Researcher: Let's start with the surface of the target that the binder covers. What is it like?

Modeller: The target is an Lreu_0056 family protein from Limosilactobacillus, and the sequence may be only one domain of it. The covered surface is almost entirely helical. It mixes a few greasy side chains with many polar and charged ones, both acidic and basic. A binder here needs shape-matched packing as well as well-placed charge.

Researcher: Here are the sequences, with residues numbered sequentially along each chain.

Target: MQETSQKSRLRLTDQQLSILVGLAMDPKWLTEQLNSNQLVYGVIKPSDTVPKGIGENESFLIAAGERQRIIYFSVNEDQTVEIKDSQNNQIRRKKEVTVKQLVRRFYQTSKQQQQVNELVSELRTE

Starting nanobody: QVQLQESGGGLVQAGGSLRLSCAASGNLSNIIRMGWYRQAPGKEREFVASISLNGRTRYADSVKGRFTISRDNAKNTVYLQMNSLKPEDTAVYYCAVLKVSDDDSGKLYDYWGQGTQVTVSS

Folding the sequences together gives this model.
Amino acid sequence: MQETSQKSRLRLTDQQLSILVGLAMDPKWLTEQLNSNQLVYGVIKPSDTVPKGIGENESFLIAAGERQRIIYFSVNEDQTVEIKDSQNNQIRRKKEVTVKQLVRRFYQTSKQQQQVNELVSELRTE
Amino acid sequence: QVQLQESGGGLVQAGGSLRLSCAASGNLSNIIRMGWYRQAPGKEREFVASISLNGRTRYADSVKGRFTISRDNAKNTVYLQMNSLKPEDTAVYYCAVLKVSDDDSGKLYDYWGQGTQVTVSS
């Protein structure tokens, strides 16, 4: 499904949103994992073991083969994004932003969108 | 600031080959990938090929199987080997670098060379 330039209300794919979250939380880590083909996007399943405070159906970014760092996030109905940065199975940092804030920072111009979509093309999916 | 210098362009007959080089200098920290784009007269600039720092490559469909991108990390140089050239490949070829900023802003920047002309005669 193609996104059009006239879309006014932030119809991001899950993968696009995950890249914006990564850029907001740790852009150097994000780019290192992408450059090494290690960055994976996924969604928490009922059978997954997660830190306290992480629920079913939350999204995550992780480096494949290493479980030291995981960035979890979820989007609320009011378009707030709750981000929980985990190290060694402990939430170390929490952040709340809006989808609009992420778009304004990283996905506003056509150039920014092209750049982010290039990163999305390198993202692995579970 | 990143400086990019392309070389290797020229005139070649259809079916021929050229090898483009792009030397990068300046602040080379936090580079995500390097690549080649091209622009023919009256057309928009289009993606040709890219290579990430771990060596993973991507190609536009129109050049797959004919063009090969490679990198020499010791020289901070990326190459585009262009084989089986067609008149449709005629364009100015630009080297580009995508970086993330050195600070915590997470902003992405691209840098471009001045371009090198490739002309393929029939």

What holds the two together at the outset?

Modeller: All three binding loops take part. In CDR1, the binder's I32 packs against the target's T31 and L119, and R33 forms a salt bridge with E122. In CDR2, N54 sits on N35, R56 pairs with E122, and R58 hydrogen-bonds to S121. In CDR3, L98 and L108 lie against Q115, while D110 pairs with K111. All of this is computed: nobody has measured binding, and both the structures and the effects of mutations come from a structure prediction model.

Researcher: The starting nanobody is then the first working design. The first step is R33N, in CDR1. What does it do?

Modeller: It ranks about level with the working design, so R33 stays. The arginine's salt bridge with the target's E122 gives way to a hydrogen bond between N33 and E118. Elsewhere, L98 gains packing on E118, but R58 loses its hydrogen bond to S121. A likely reading is that a polar side chain can still satisfy an acid here without carrying a charge.

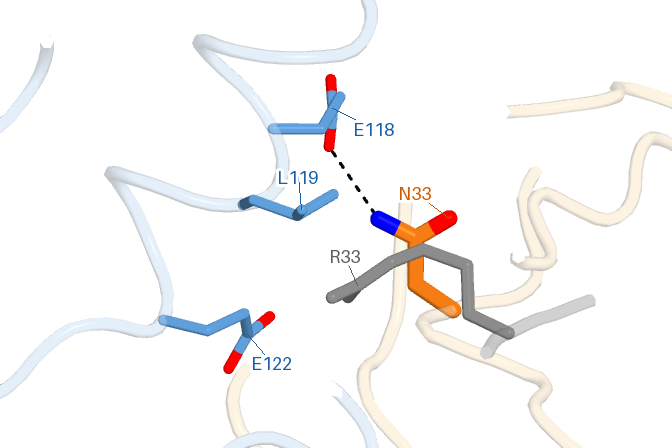
R33N near target residues E118, L119 and E122, with the old side chain in gray, the new one in orange and the target's residues in blue. Only one of the repeated predictions is pictured each time, with dashes for its possible hydrogen bonds; the description keeps to bonds found in a majority of the models.

Researcher: Next door in the same loop, what about I32D?

Modeller: That mutation scores far below the working design, and I32 is kept. The isoleucine packs on T31 and L119 of the target. With aspartate, the model gives no dependable placement, so there are no new contacts to read. The probable problem is that a charged side chain replaces a greasy one beside the greasy L119.

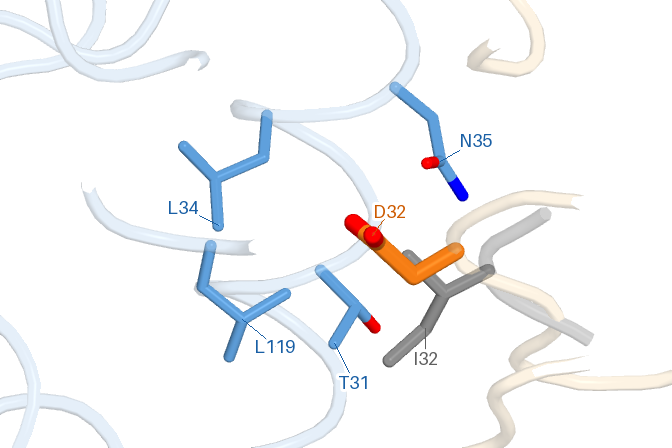
I32D near target residues T31, L34, N35 and L119.

Researcher: Moving to CDR3, the step is G106L. How does it fare?

Modeller: It is predicted to impair binding severely, so the glycine remains. The binder's G106 makes only slight contact with L23, P27 and F106 of the target. The leucine variant has no reliably predicted pose. Glycine has no side chain, so one inference is that there is little room for leucine's bulk at this point.

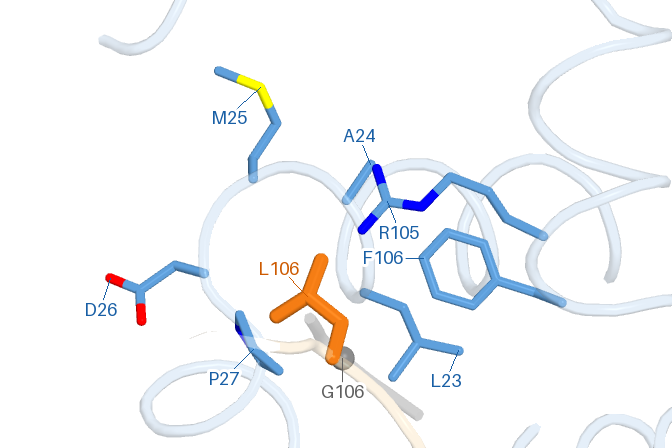
G106L laid onto the earlier design's pose, near target residues L23, A24, M25, D26, P27, R105 and F106.

Researcher: Y109F, also in CDR3, removes only a hydroxyl. Does that matter?

Modeller: Hardly: the variant and the working design rank about the same, and Y109 is retained. Both the tyrosine and the phenylalanine touch the target's Q115 only lightly, which suggests that the hydroxyl contributes little. R33 and L98 gain packing on E118, and D110 gains packing on K111, yet these additions bring no clear predicted benefit.

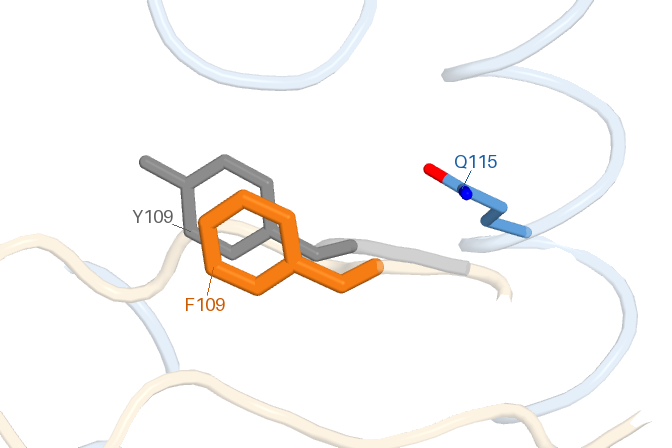
Y109F near target residue Q115.

Researcher: The neighboring position is next, with D110W. What happens when the acid becomes a large aromatic?

Modeller: The variant ranks lower, so the working design keeps D110. That aspartate forms a salt bridge with the target's K111. Tryptophan cannot form one, and its position is not predicted with confidence. Loss of the charge pairing is a reasonable explanation, though the added bulk could matter too.

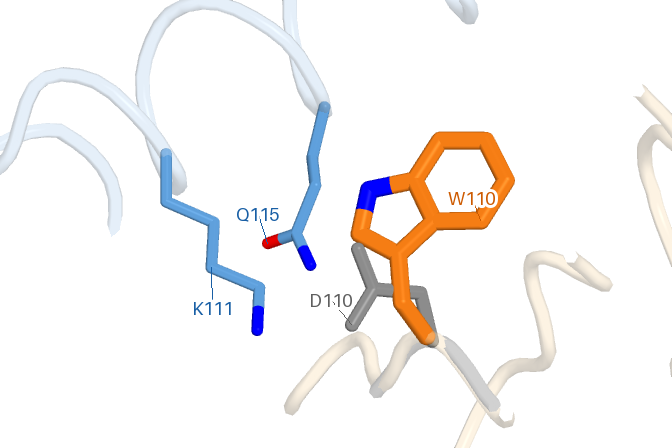
D110W near target residues K111 and Q115.

Researcher: In CDR2, the step is S52E. Is a longer, acidic side chain accepted?

Modeller: Not well: S52E is predicted to impair binding, and the serine stays. S52 has only a glancing contact with the target's N35. The glutamate's placement is uncertain, so its contacts cannot be listed. The nearby target surface carries E118 and E122, so repulsion between like charges is a plausible cause.

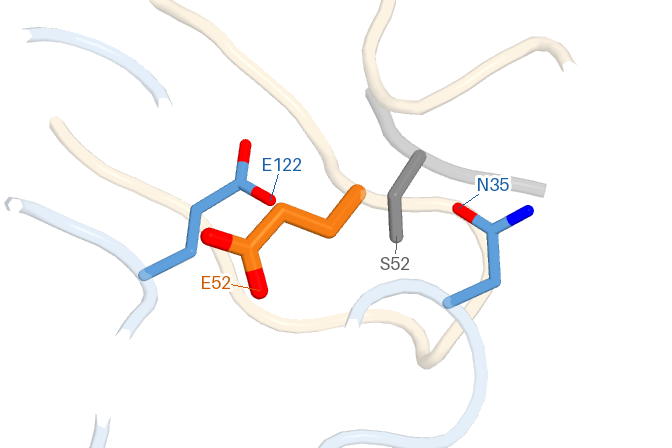
S52E near target residues N35 and E122.

Researcher: Back in CDR3, L98I is a subtle change between two greasy side chains of equal size. Where does it rank?

Modeller: Below the working design, which therefore keeps L98. The leucine packs on the target's Q115. The isoleucine has no trustworthy predicted pose, so the contacts do not explain the drop. The two side chains differ only in where they branch, which points to a possible sensitivity to shape.

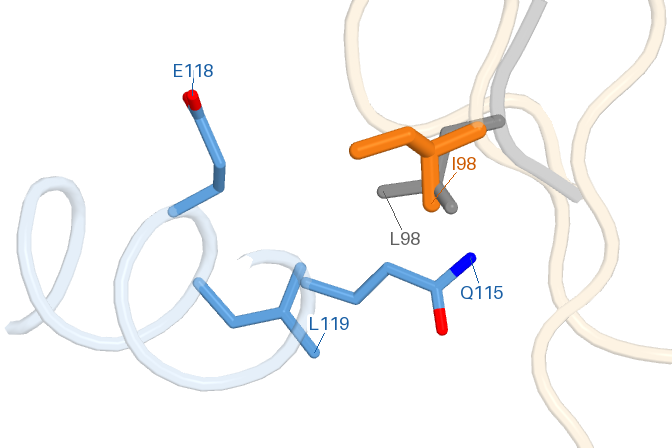
L98I near target residues Q115, E118 and L119.

Researcher: R58K, in CDR2, swaps one positive side chain for another. Does the choice matter?

Modeller: It does: R58K ranks higher and becomes the working design. R58 hydrogen-bonds to the target's S121. K58 keeps that bond and adds a salt bridge with E118. Other contacts appear as well: N54 bonds to the backbone of L34, L98 packs on E118, and L108 packs on V116. Since both side chains are positive, the gain probably comes from how lysine fits rather than from charge itself.

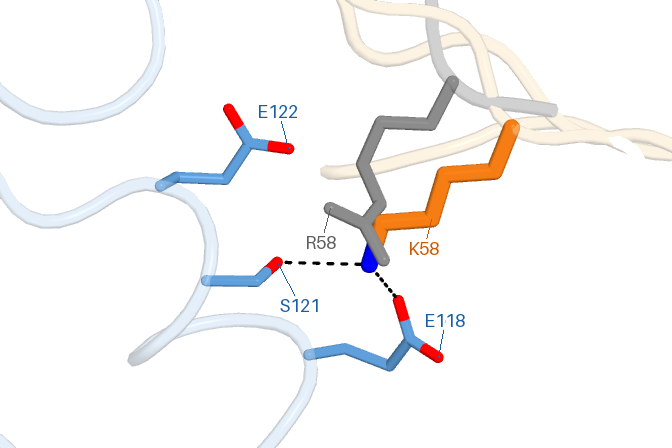
R58K near target residues E118, S121 and E122.

Researcher: The working design now carries K58. What does L98I do in this new setting?

Modeller: It scores far below the working design, and the leucine is again retained. L98 now packs on both Q115 and E118 of the target. I98 merely grazes Q115 and loses E118, while D110 loses a hydrogen bond to Q115. Isoleucine branches closer to the backbone, which may keep it from filling the same space.

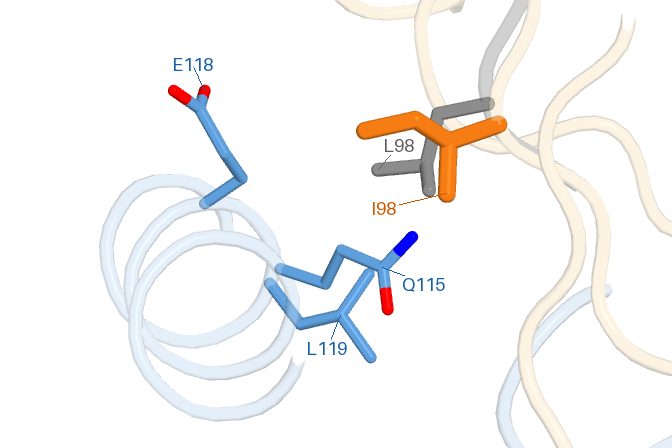
L98I in the K58 background, near target residues Q115, E118 and L119.

Researcher: In CDR1, the step is N30D. What does the added negative charge do?

Modeller: It lowers the rank, so N30 stays in the working design. N30 packs on the target's T31. D30 turns to K28 instead, packing on it and forming a salt bridge, but it also lies close to E32, another acid. Meanwhile, N54 loses its bond to the backbone of L34, L98 its packing on E118, and L108 its packing on V116. The new salt bridge probably does not offset the nearby like charge and these losses.

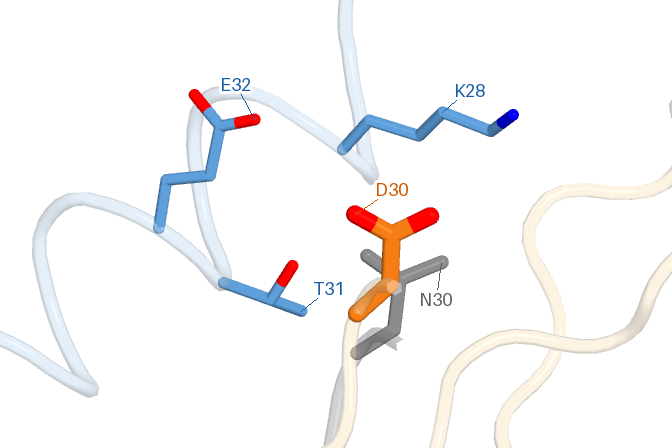
N30D near target residues K28, T31 and E32.

Researcher: S105R, in CDR3, puts in a long, positive side chain. How does that rank?

Modeller: Far lower, and the serine is kept. The backbone of the binder's residue 105 hydrogen-bonds to the target's R105, and that bond survives the mutation. D110, however, loses its bond to Q115. Because the backbone contact is unchanged, the trouble more likely lies in the new side chain, which brings bulk and a positive charge near a target arginine.

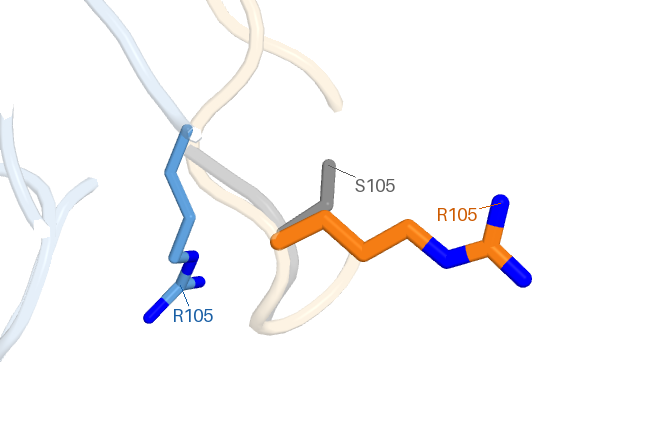
S105R near target residue R105.

Researcher: Returning to CDR2, what is the effect of L53Y?

Modeller: L53Y is predicted to improve binding, so the working design now has Y53. The leucine packs on the target's N35, and so does the tyrosine. The one listed gain is next door, where S52 now packs on E122. An aromatic ring with a hydroxyl may suit polar N35 better than a purely greasy side chain, but the contacts alone do not settle the point.

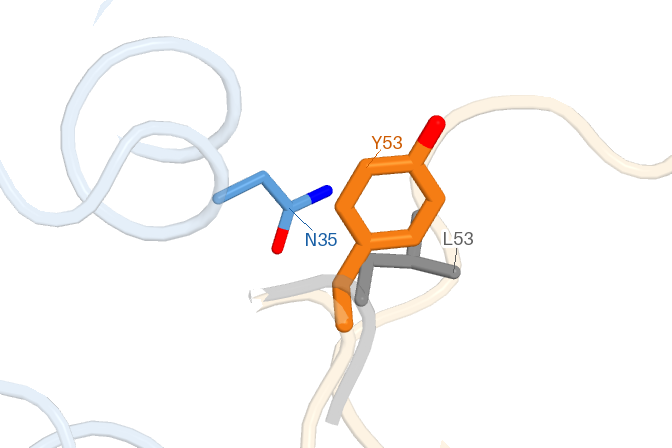
L53Y near target residue N35.

Researcher: Position 52 comes up again, this time with S52F. What does the aromatic do there?

Modeller: The variant scores above the working design and replaces it. S52 had been hydrogen-bonding to the target's E122 and packing on it. F52 gives up the hydrogen bond but packs on both E118 and E122. N54 gains packing on N35, and K58 gains a salt bridge with E122. There are costs: N30 no longer packs on T31, and R33 loses its packing on E118 and its salt bridge with E122. The broader contact of a large, uncharged ring plausibly outweighs them.

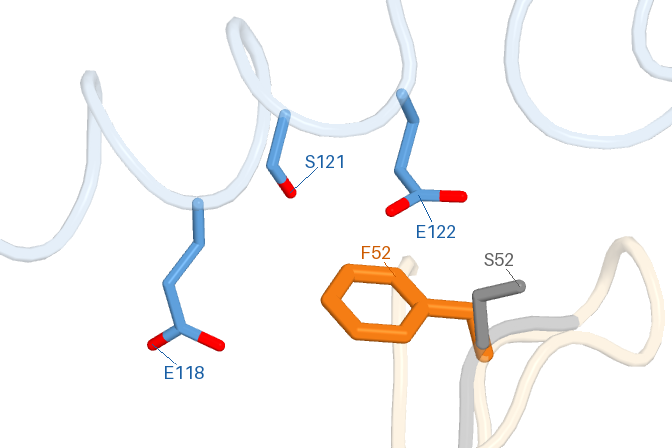
S52F near target residues E118, S121 and E122.

Researcher: With F52 in place, how does Y53R compare?

Modeller: It ranks below the working design, which keeps Y53. The tyrosine packs on the target's N35, whereas R53 makes only faint contact with E32 and N35. Some contacts are gained: R56 packs on N37, V100 packs on T31, and the backbone of D102 bonds to K28. Others disappear: N54 loses its hydrogen bond to E122, L98 its packing on E118, and L108 its packing on V116. Having an acid nearby does not seem to repay the lost aromatic packing.

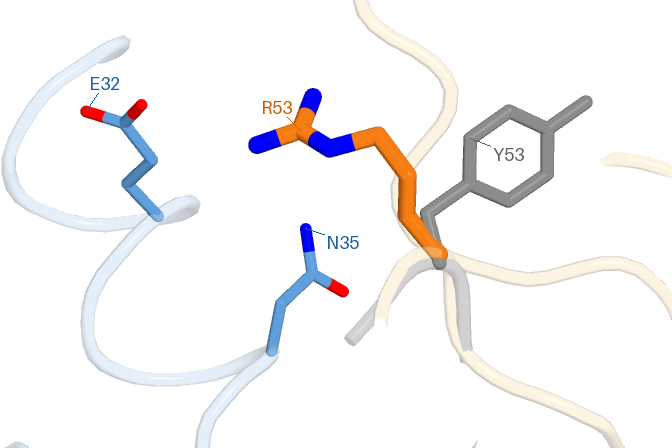
Y53R near target residues E32 and N35, with the old binder laid onto the new pose.

Researcher: R56K, also in CDR2, keeps the positive charge. Is the effect like that at position 58?

Modeller: No, this one ranks about even with the working design, so R56 is not replaced. Both side chains form a salt bridge with the target's E122. K56 also packs on E122 and hydrogen-bonds to the backbone of S121, but these extras do not raise the rank. The shared positive charge is probably what counts.

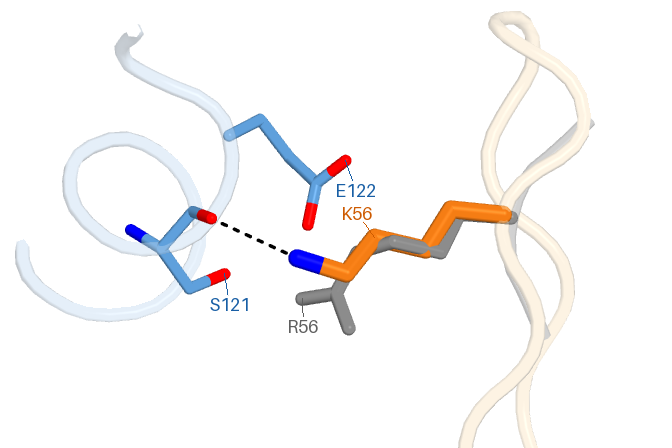
R56K near target residues S121 and E122.

Researcher: And R56Y, which gives up the charge for an aromatic ring?

Modeller: R56Y is predicted to impair binding badly, and the arginine remains. Y56 still packs on the target's E122, but the salt bridge is gone. Contact with the acid is evidently not enough here; the likely loss is the charge pairing that both arginine and lysine provide.

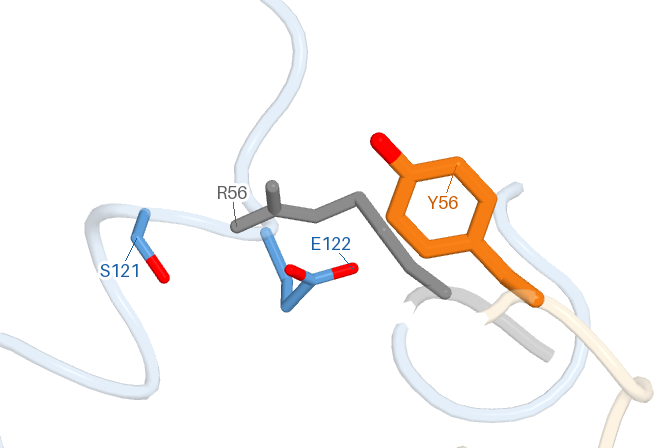
R56Y near target residues S121 and E122.

Researcher: In CDR3, what does Y109E do?

Modeller: Very little: its rank is about equal to that of the working design, so Y109 stays. Tyrosine and glutamate alike only brush the target's Q115. D110 loses its hydrogen bond to Q115, with no clear effect on the ranking. Such light contact probably explains why position 109 is so tolerant.

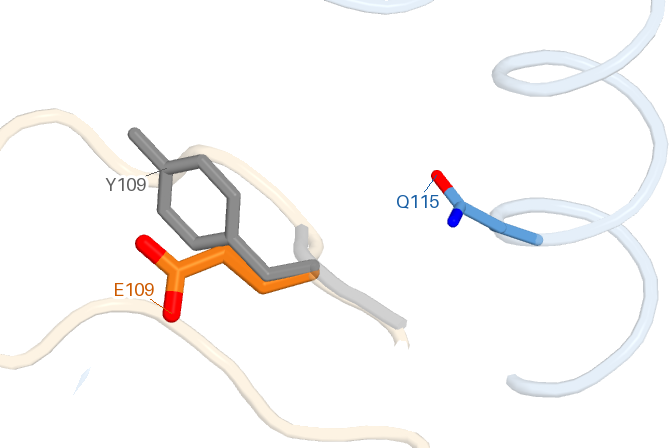
Y109E near target residue Q115.

Researcher: Which design stands best overall, and how does it compare with the start?

Modeller: The best is the working design with R58K, L53Y and S52F, all in CDR2. It ranks far above the starting nanobody, and its interface is predicted with confidence.

Final nanobody: QVQLQESGGGLVQAGGSLRLSCAASGNLSNIIRMGWYRQAPGKEREFVASIFYNGRTKYADSVKGRFTISRDNAKNTVYLQMNSLKPEDTAVYYCAVLKVSDDDSGKLYDYWGQGTQVTVSS

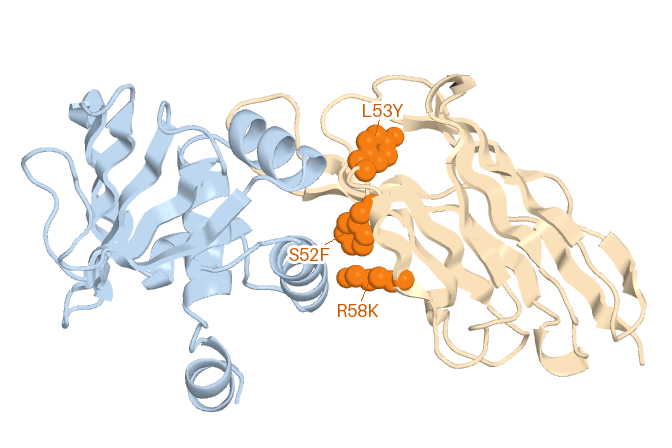
The whole final complex, with the target in pale blue, the binder in pale orange and the side chains that differ from the start as orange spheres.

Researcher: What, then, does this target want from a binder?

Modeller: The predictions favor a CDR2 that combines aromatic packing with positive charge. At position 52, phenylalanine against E118 and E122 is preferred to serine, while glutamate ranked below serine in the starting design. At 53, tyrosine on N35 is favored over both leucine and arginine. Position 56 needs a positive side chain for E122: arginine and lysine do equally well, and tyrosine does not replace them. At 58, lysine is preferred to arginine, bonding to S121 and pairing with an acid.

CDR1 calls for a greasy side chain at 32, against T31 and L119. Position 33 faces the acids, but asparagine matched arginine there in the starting design, so a full charge may not be essential. At 30, asparagine is favored over aspartate, even though the acid can reach K28.

In CDR3, leucine at 98 is the clearest shape requirement, since isoleucine ranks lower in both settings. Aspartate at 110 suits K111 and Q115 better than tryptophan does. The predictions also favor keeping serine at 105 and glycine at 106, where the larger replacements tried rank far lower. Position 109 has little influence. L108 packs on Q115, V116 and L119 in the final design, but no replacement has been tested there.

The main things to avoid are acids at 32 and 52, bulk at 105 and 106, and the loss of positive charge at 56. A new salt bridge is not a benefit by itself, as N30D shows: its effect on the surrounding contacts matters too.